Sequence changes in a minibinder against 5-formyltetrahydrofolate cyclo-ligase

The target is 5-formyltetrahydrofolate cyclo-ligase from Thermoactinomycetaceae, an enzyme of folate metabolism. The site comprises a strand near its C-terminus, the neighbouring loops and an adjacent helical surface.

Target sequence: MSDKRSLRQRLLQVRNQLAPGYMSECSEQICRTLVQLPIFQEAESILFYMPFRNEVDVKPAMNAAWKQGKEVILPKAYPEDRSMRCFRVKDLAELKTGAYGIAEPPEDREREVKPRQIPLVIVPGVAFDREGYRLGYGGGYYDRFFAAQSLNSKRVGVAFPEQIVETVFPEEHDQRMDVIITSHELFTLSSR

Starting binder, 64 residues: MRRIRISPDELDELRRAAIELGYAERDAVPVLMEIMEREAERALAAGRDGRVTAEELLRALRRE

Modelled complex:
């Protein structure tokens, strides 16, 4: 527990020191790799996240998904129970400022998507290790999301190179990413 | 995990090389992913950490 907190603080400081131009270039490179992968090309719907502060900017991949006729899905956070619900979004103009200052979809029942129906999830993080484990922000939203659903979805972590570490101190029930993408490396689990 | 040192420009070059060798455009990246997995397995078996480069992938692609 304390090892994760120390690592989180260190990596957030590292990320905060990255130059905006470097982050933009890395984000574009990550998205260009992502959209070429079979798991992206084959998915009819994709859960993204809205980039916040110095996260990898996945908006270029969202735009590509829209242009390809895929469903783009974004989360809305509910601080009361630290849950996330998923909603289809047709463009960024539909978003409203949400609980943490992050742009979120409006709560529209006709657009809500059950997490089990989403074949691909694009996942942010503070760090990822070389075994595929993720360190989040400490609020537990993605941890609860994955644990509660026992999802069959593919999970793609996106990270700046500086966010790849030796270990994130994974616990027994932590779940691995299927793929991690940086600007110059691709990490994959064996499909078989 | 398997580690492939590859940029999007390098992936694009490999995709084009696959097409020049006769693969259909829709098959080029899937074939490259299969090759990546095989080459990473070989690297792990040889006591390496599964690290594979774009140049190694190109050579493996040409052997297909």
């Amino acid at each position: 527990m304390s090892d994760k907190r120390s690592l989180r603080q260190r990596l957030l400081q590292v990320r905060n020191q990255l130059a905006p131009g470097y982050m933009s270039e890395c984000s574009e490179q990550i998205c260009r790799t992502l959209v070429q992968l079979p798991i992206f090309q084959e998915a009819e719907s994709i859960l993204f996240y809205m980039p916040f502060r110095n996260e990898v900017d996945v908006k270029p991949a969202m735009n590509a998904a829209w242009k390809q006729g895929k469903e783009v899905i974004l989360p809305k956070a509910y601080p009361e129970d630290r849950s996330m619900r998923c909603f289809r979004v047709k463009d960024l103009a539909e978003l409203k400022t949400g609980a943490y200052g992050i742009a979120e979809p409006p709560e529209d029942r006709e657009r809500e998507v059950k997490p089990r129906q989403i074949p691909l999830v694009i996942v942010p993080g503070v760090a990822f290790d070389r075994e595929g484990y993720r360190l989040g922000y400490g609020g537990g939203y993605y941890d609860r999301f994955f644990a509660a659903q026992s999802l069959n979805s593919k999970r793609v972590g996106v990270a700046f190179p500086e966010q790849i570490v030796e270990t994130v101190f994974p616990e027994e029930h932590d779940q691995r990413m299927d793929v991690i993408i940086t600007s110059h490396e691709l990490f994959t689990l064996s499909s078989r | 995990m398997r580690r492939i040192r590859i940029s999007p420009d390098e992936l694009d070059e490999l995709r084009r090389a696959a097409i020049e060798l006769g693969y259909a455009e829709r098959d080029a990246v899937p074939v490259l992913m299969e090759i990546m997995e095989r080459e990473a397995e070989r690297a792990l078996a040889a006591g390496r950490d599964g690290r594979v480069t774009a140049e190694e992938l190109l050579r493996a692609l040409r052997r297909e």

The binder's first strand pairs with the target backbone at His184, Leu186 and Thr188, and its first two helices meet the helical surface around target Arg32 and Pro38. All structures and binding outcomes here are computed, not measured. Each mutant is built on and compared with the incumbent, the best design so far.

The first mutant changes isoleucine 4 to alanine and valine 29 to isoleucine. Ile4 rests against target Leu186 and shares a backbone hydrogen bond with it, while Val29 touches target Pro38. The mutant scores far below the starting design. It has no reliable placement on the target, and either change could be responsible.

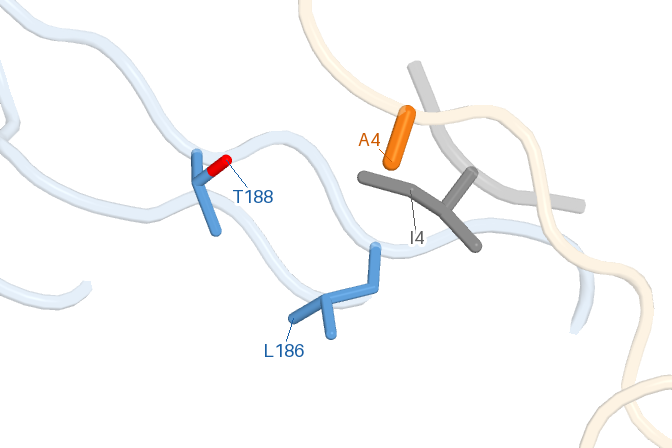
Isoleucine 4 to alanine, with the old side chain in gray, the new one in orange, and target Leu186 and Thr188 in blue. Throughout, dashed lines are the polar contacts of just the one model drawn; the text follows the consensus of the predictions, so the two can differ.

Proline 30 to tryptophan alters a second-helix residue that lies against target Pro38. This mutant comes out behind in the prediction. Trp30 still meets Pro38, but binder Met33 leaves target Leu186 and binder Leu11 gains target Thr33, suggesting that the rigid ring shifts how the helices sit.

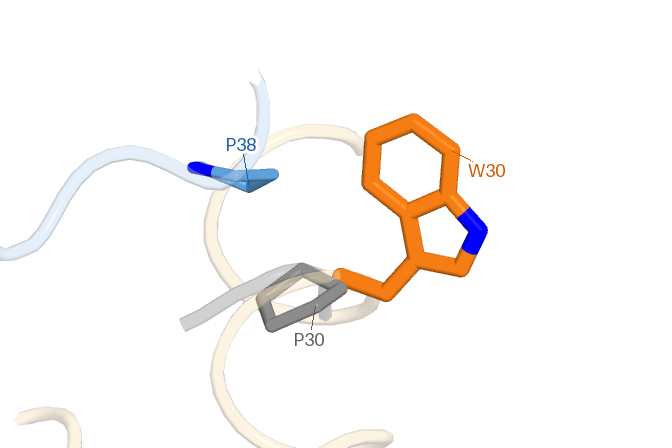
Proline 30 to tryptophan, beside target Pro38.

Arginine 3 to tyrosine is paired with leucine 11 to asparagine. Arg3 forms a salt bridge with target Glu185 and lies against Phe187, near the like charge of Arg130; Leu11 touches target Gln36. The result is expected to be a much weaker binder. Its bound position is uncertain, and the loss of either the charge or the nonpolar side chain may matter.

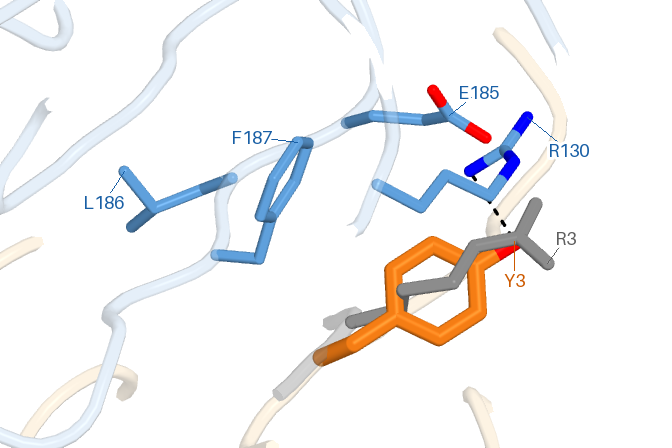
Arginine 3 to tyrosine, with target Arg130, Glu185 and Phe187.

Valine 29 to leucine lengthens a side chain that contacts target Pro38. The mutant scores far below the incumbent. No dependable complex emerges, and together with the earlier isoleucine this suggests little room for a larger residue here.

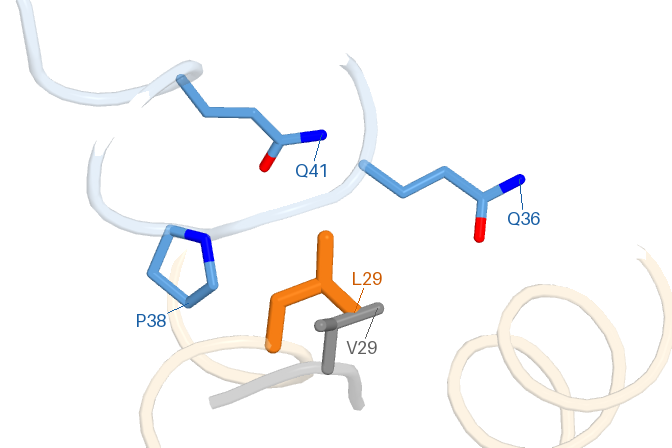
Valine 29 to leucine, near target Gln36, Pro38 and Gln41.

The next mutant combines arginine 2 to alanine with serine 7 to arginine. Arg2 pairs with the backbone of target Thr188 and hydrogen-bonds to Ser190, whereas Ser7 only grazes target Thr33, Ser183 and His184. The prediction puts this pair behind. Ala2 keeps the backbone bond but loses Ser190, Arg7 leans on His184, and binder Met1 loses target Ile180. The lost contacts may outweigh the new one.

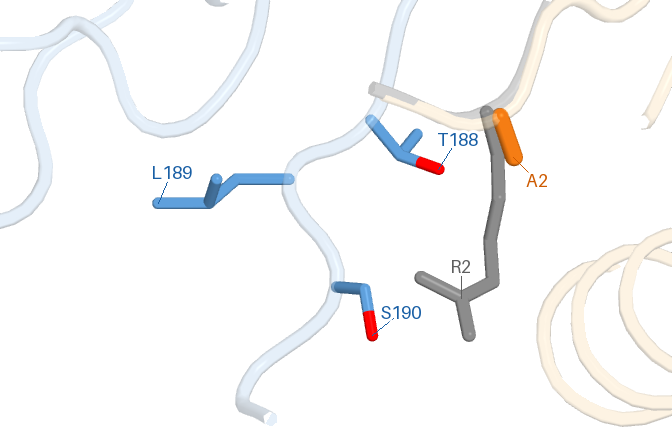
Arginine 2 to alanine, alongside target Thr188, Leu189 and Ser190.

Methionine 33 to leucine replaces a side chain that spans target Pro38 and Leu186. A weaker binder is expected. Leu33 retains only Pro38, probably because the shorter, branched chain cannot reach the target strand.

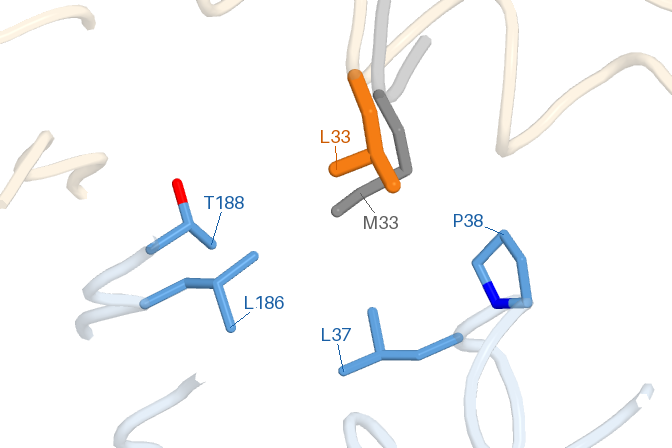
Methionine 33 to leucine, with target Leu37, Pro38, Leu186 and Thr188.

Arginine 5 to asparagine affects a strand residue in only glancing contact with target His184 and Glu185. The mutant comes out far behind in the prediction and cannot be placed reliably. The contacts do not explain this, although asparagine's low preference for strands may contribute.

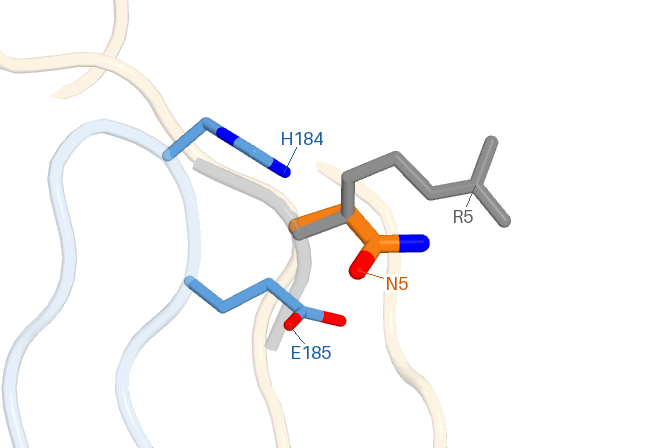
Arginine 5 to asparagine, near target His184 and Glu185.

Methionine 1 to isoleucine changes a residue nestled among target Arg130, Glu131, Gly132, Val179, Ile180 and Phe187 through Leu189, with a backbone hydrogen bond to Arg130. It scores far below the incumbent. The model finds no convincing bound arrangement, perhaps because this pocket needs a flexible, unbranched chain.

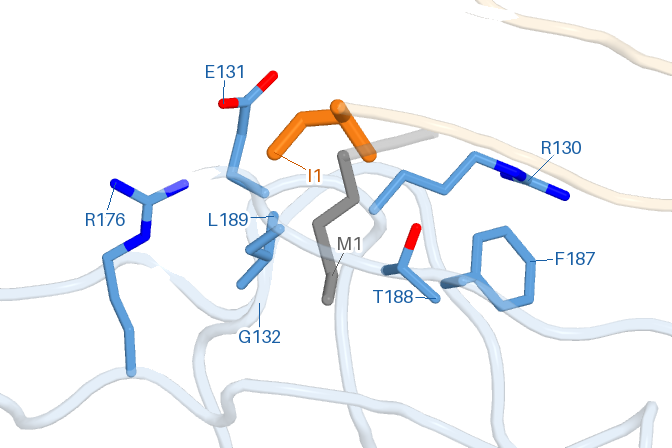
Methionine 1 to isoleucine, among target Arg130, Glu131, Phe187 and Leu189.

Methionine 1 to glutamine puts a polar chain of similar length in place of the same pocket residue. This is expected to be a much weaker binder, and its placement is also uncertain. An unbranched shape seems insufficient without methionine's nonpolar character.

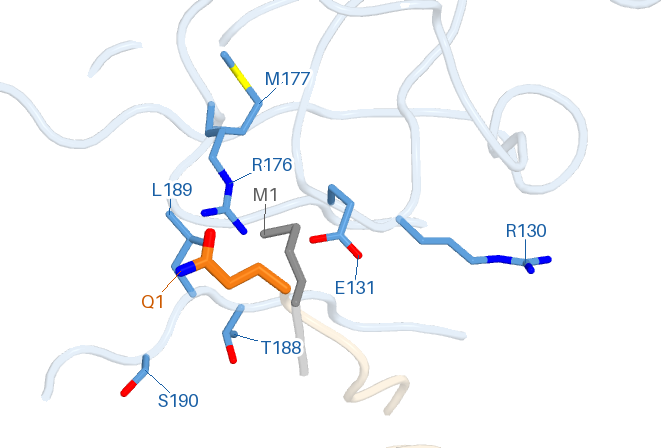
Methionine 1 to glutamine, laid onto the earlier design's pose, near target Arg130, Glu131, Arg176 and Leu189.

In the first helix, proline 8 to leucine accompanies leucine 11 to isoleucine. Pro8 sits against target Gln29 and Arg32, and Leu11 against target Gln36. The pair falls far behind in the prediction, with no well-defined complex. Either change might disturb the seating of this helix.

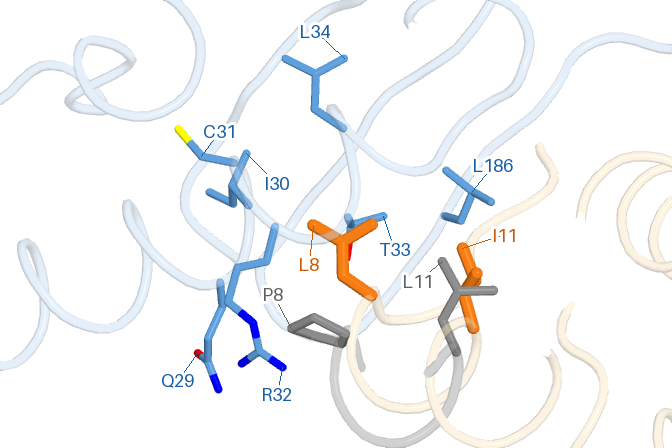
Proline 8 to leucine and leucine 11 to isoleucine, laid onto the earlier design's pose, with target Gln29, Arg32, Thr33 and Leu186.

Another mutant changes serine 7 to threonine and valine 29 to serine. Ser7 has only marginal contacts, including target His184, and Val29 lies on target Pro38. This mutant scores above the starting design and becomes the incumbent. Thr7 settles against His184, while Ser29 keeps Pro38 and hydrogen-bonds to target Gln41 and the backbone of Gln36. Binder Leu11 gains target Thr33, and binder Met33 loses target Leu186. A small hydroxyl side chain plausibly suits the polar groups around position 29, though the two changes are not tested apart.

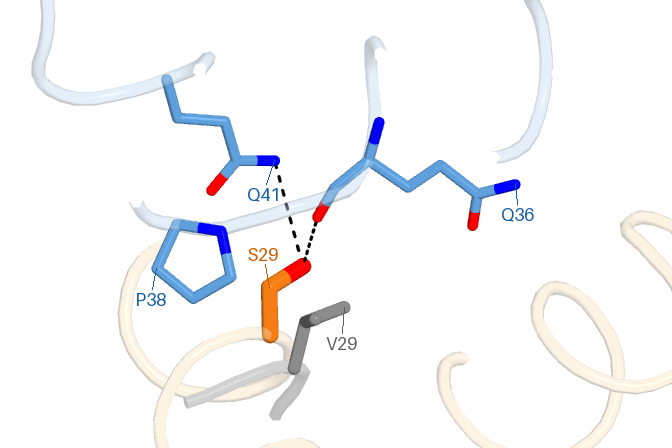
Valine 29 to serine, with target Gln36, Pro38 and Gln41.

Arginine 2 to asparagine shortens a residue that now hydrogen-bonds to target Thr188 and the Leu189 backbone and touches Ser190. It comes out behind the new incumbent in the prediction. Asn2 holds only the Thr188 bonds, and binder Ser29 loses target Gln41. Like alanine, asparagine appears to lack the reach this position needs.

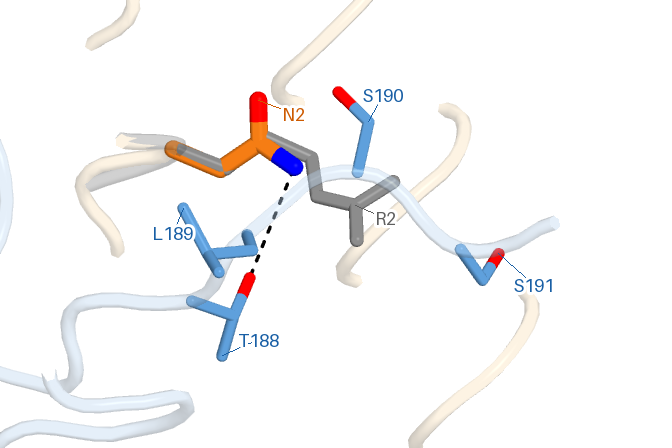
Arginine 2 to asparagine, beside target Thr188 through Ser191.

Aspartate 9 to glycine changes the salt-bridge partner of target Arg32. A much weaker binder is predicted. Gly9 makes no lasting contact, and the bond from binder Ser29 to target Gln41 disappears. The missing salt bridge and glycine's tendency to loosen helices are both plausible causes.

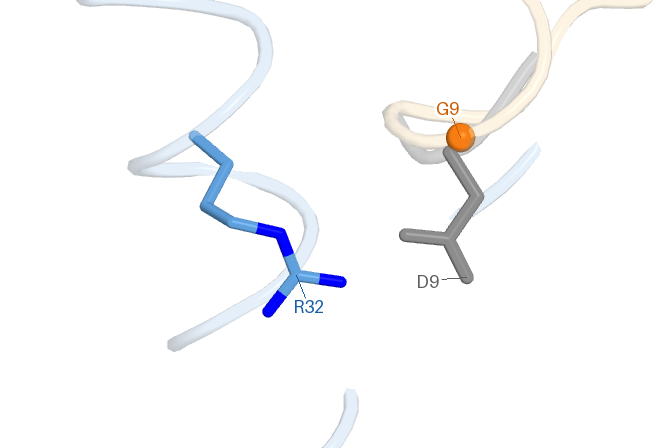
Aspartate 9 to glycine, opposite target Arg32.

Aspartate 9 to glutamate is combined with leucine 11 to phenylalanine. Asp9 pairs with target Arg32, and Leu11 rests on target Thr33 and Gln36. The mutant scores far below the incumbent. Glu9 preserves the salt bridge, and Phe11 trades Thr33 for target Leu37. Binder Met33 regains target Leu186, while binder Ser29 loses target Gln41. The larger side chains may displace the helix, but the contacts do not clearly account for so large a drop.

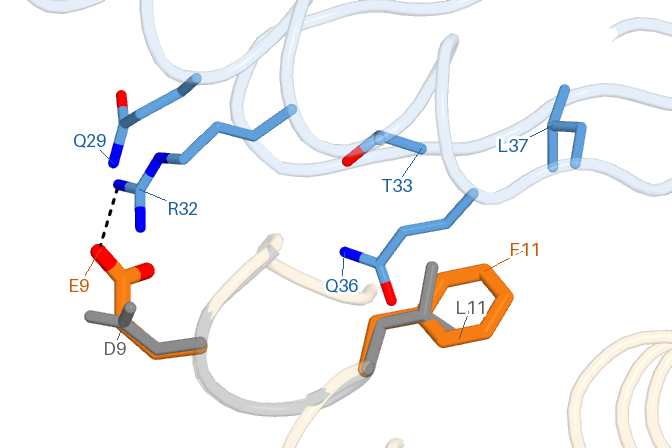
Aspartate 9 to glutamate and leucine 11 to phenylalanine, with target Arg32, Thr33, Gln36 and Leu37.

Proline 30 to alanine removes a ring that touches target Pro38. The mutant comes out ahead in the prediction, and the change is carried forward. Ala30 merely brushes Pro38, and binder Arg3 loses its close packing with target Glu185. No new contact explains the gain; alanine may simply suit the helix better.

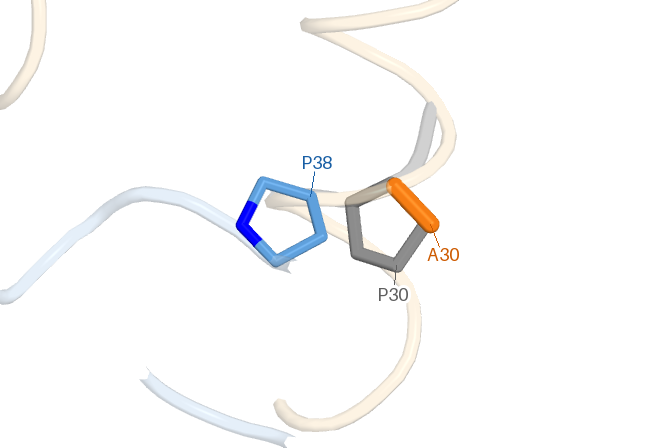
Proline 30 to alanine, beside target Pro38.

Methionine 1 to glutamate comes with arginine 5 to lysine. Met1 fills the pocket between the target's Arg130 loop and C-terminal strand, while Arg5 skims target His184 and Glu185. This mutant scores far below the incumbent. Glu1 keeps only a contact with Arg130 and brings its negative charge near target Glu131. Lys5 stays peripheral, and binder Arg2 gains packing with target Thr188. Lost pocket contacts and repulsion are likely causes, though a cost from Lys5 cannot be excluded.

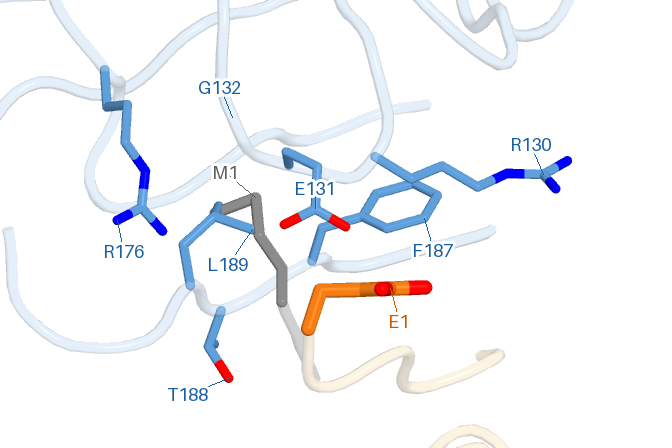
Methionine 1 to glutamate, with target Arg130, Glu131, Phe187 and Leu189.

Alanine 30 to arginine is paired with methionine 33 to tryptophan. Ala30 hardly reaches target Pro38, and Met33 now lies against target Leu37 and Pro38. The mutant is expected to be a stronger binder, and both changes are kept. Arg30 forms a salt bridge with target Glu42, and Trp33 adds target Val179 and Thr188 to the methionine's contacts. Packing against target Leu186 passes from binder Ile4 to Ile6. The charge pair and the broad ring spanning helix and strand may both contribute.

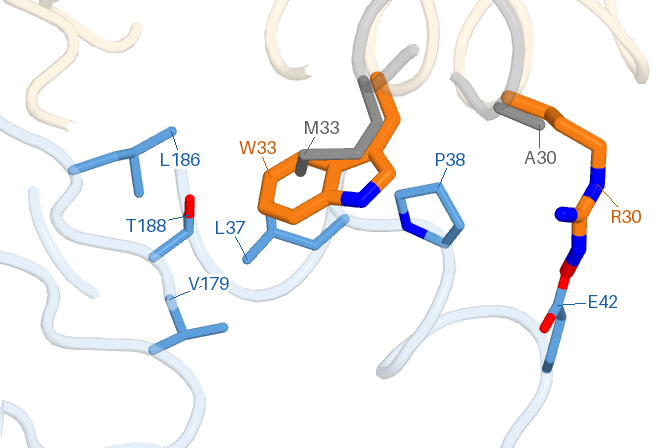
Alanine 30 to arginine and methionine 33 to tryptophan, with target Leu37, Pro38, Glu42, Val179 and Thr188.

The best design overall carries serine 7 to threonine, valine 29 to serine, proline 30 to arginine and methionine 33 to tryptophan. It scores far above the start, and its interface is predicted with confidence.

Final sequence: MRRIRITPDELDELRRAAIELGYAERDASRVLWEIMEREAERALAAGRDGRVTAEELLRALRRE

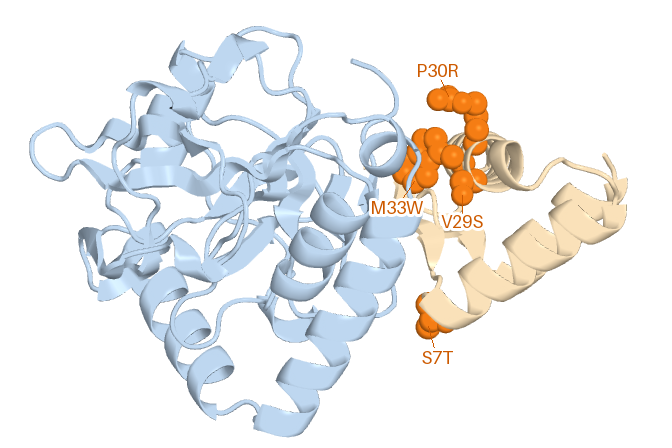
The final complex, with the target in pale blue, the binder in pale orange and the side chains that differ from the start as orange spheres.

Against this target, the predictions favor a binder strand paired along target His184 to Thr188, with methionine at position 1 filling the pocket beside target Arg130. They favor retaining the strand's arginines and Ile4, with Arg2 reaching target Ser190 and Arg3 pairing with target Glu185. Thr7 follows, against target His184. In the first helix, Pro8 and Leu11 supply packing, while the acidic Asp9 and Asp12 both pair with target Arg32. In the second, the favored combination is a small hydrogen-bonding residue at 29 facing target Gln36 and Gln41, a positive charge at 30 facing target Glu42, and a broad aromatic ring at 33. The predictions disfavor branched or polar replacements at 1, shorter side chains at 2, asparagine at 5, glycine at 9, larger aliphatic residues at 29, tryptophan at 30 and leucine at 33. Replacing Leu11 also looks unfavorable, although it is only ever changed alongside another residue.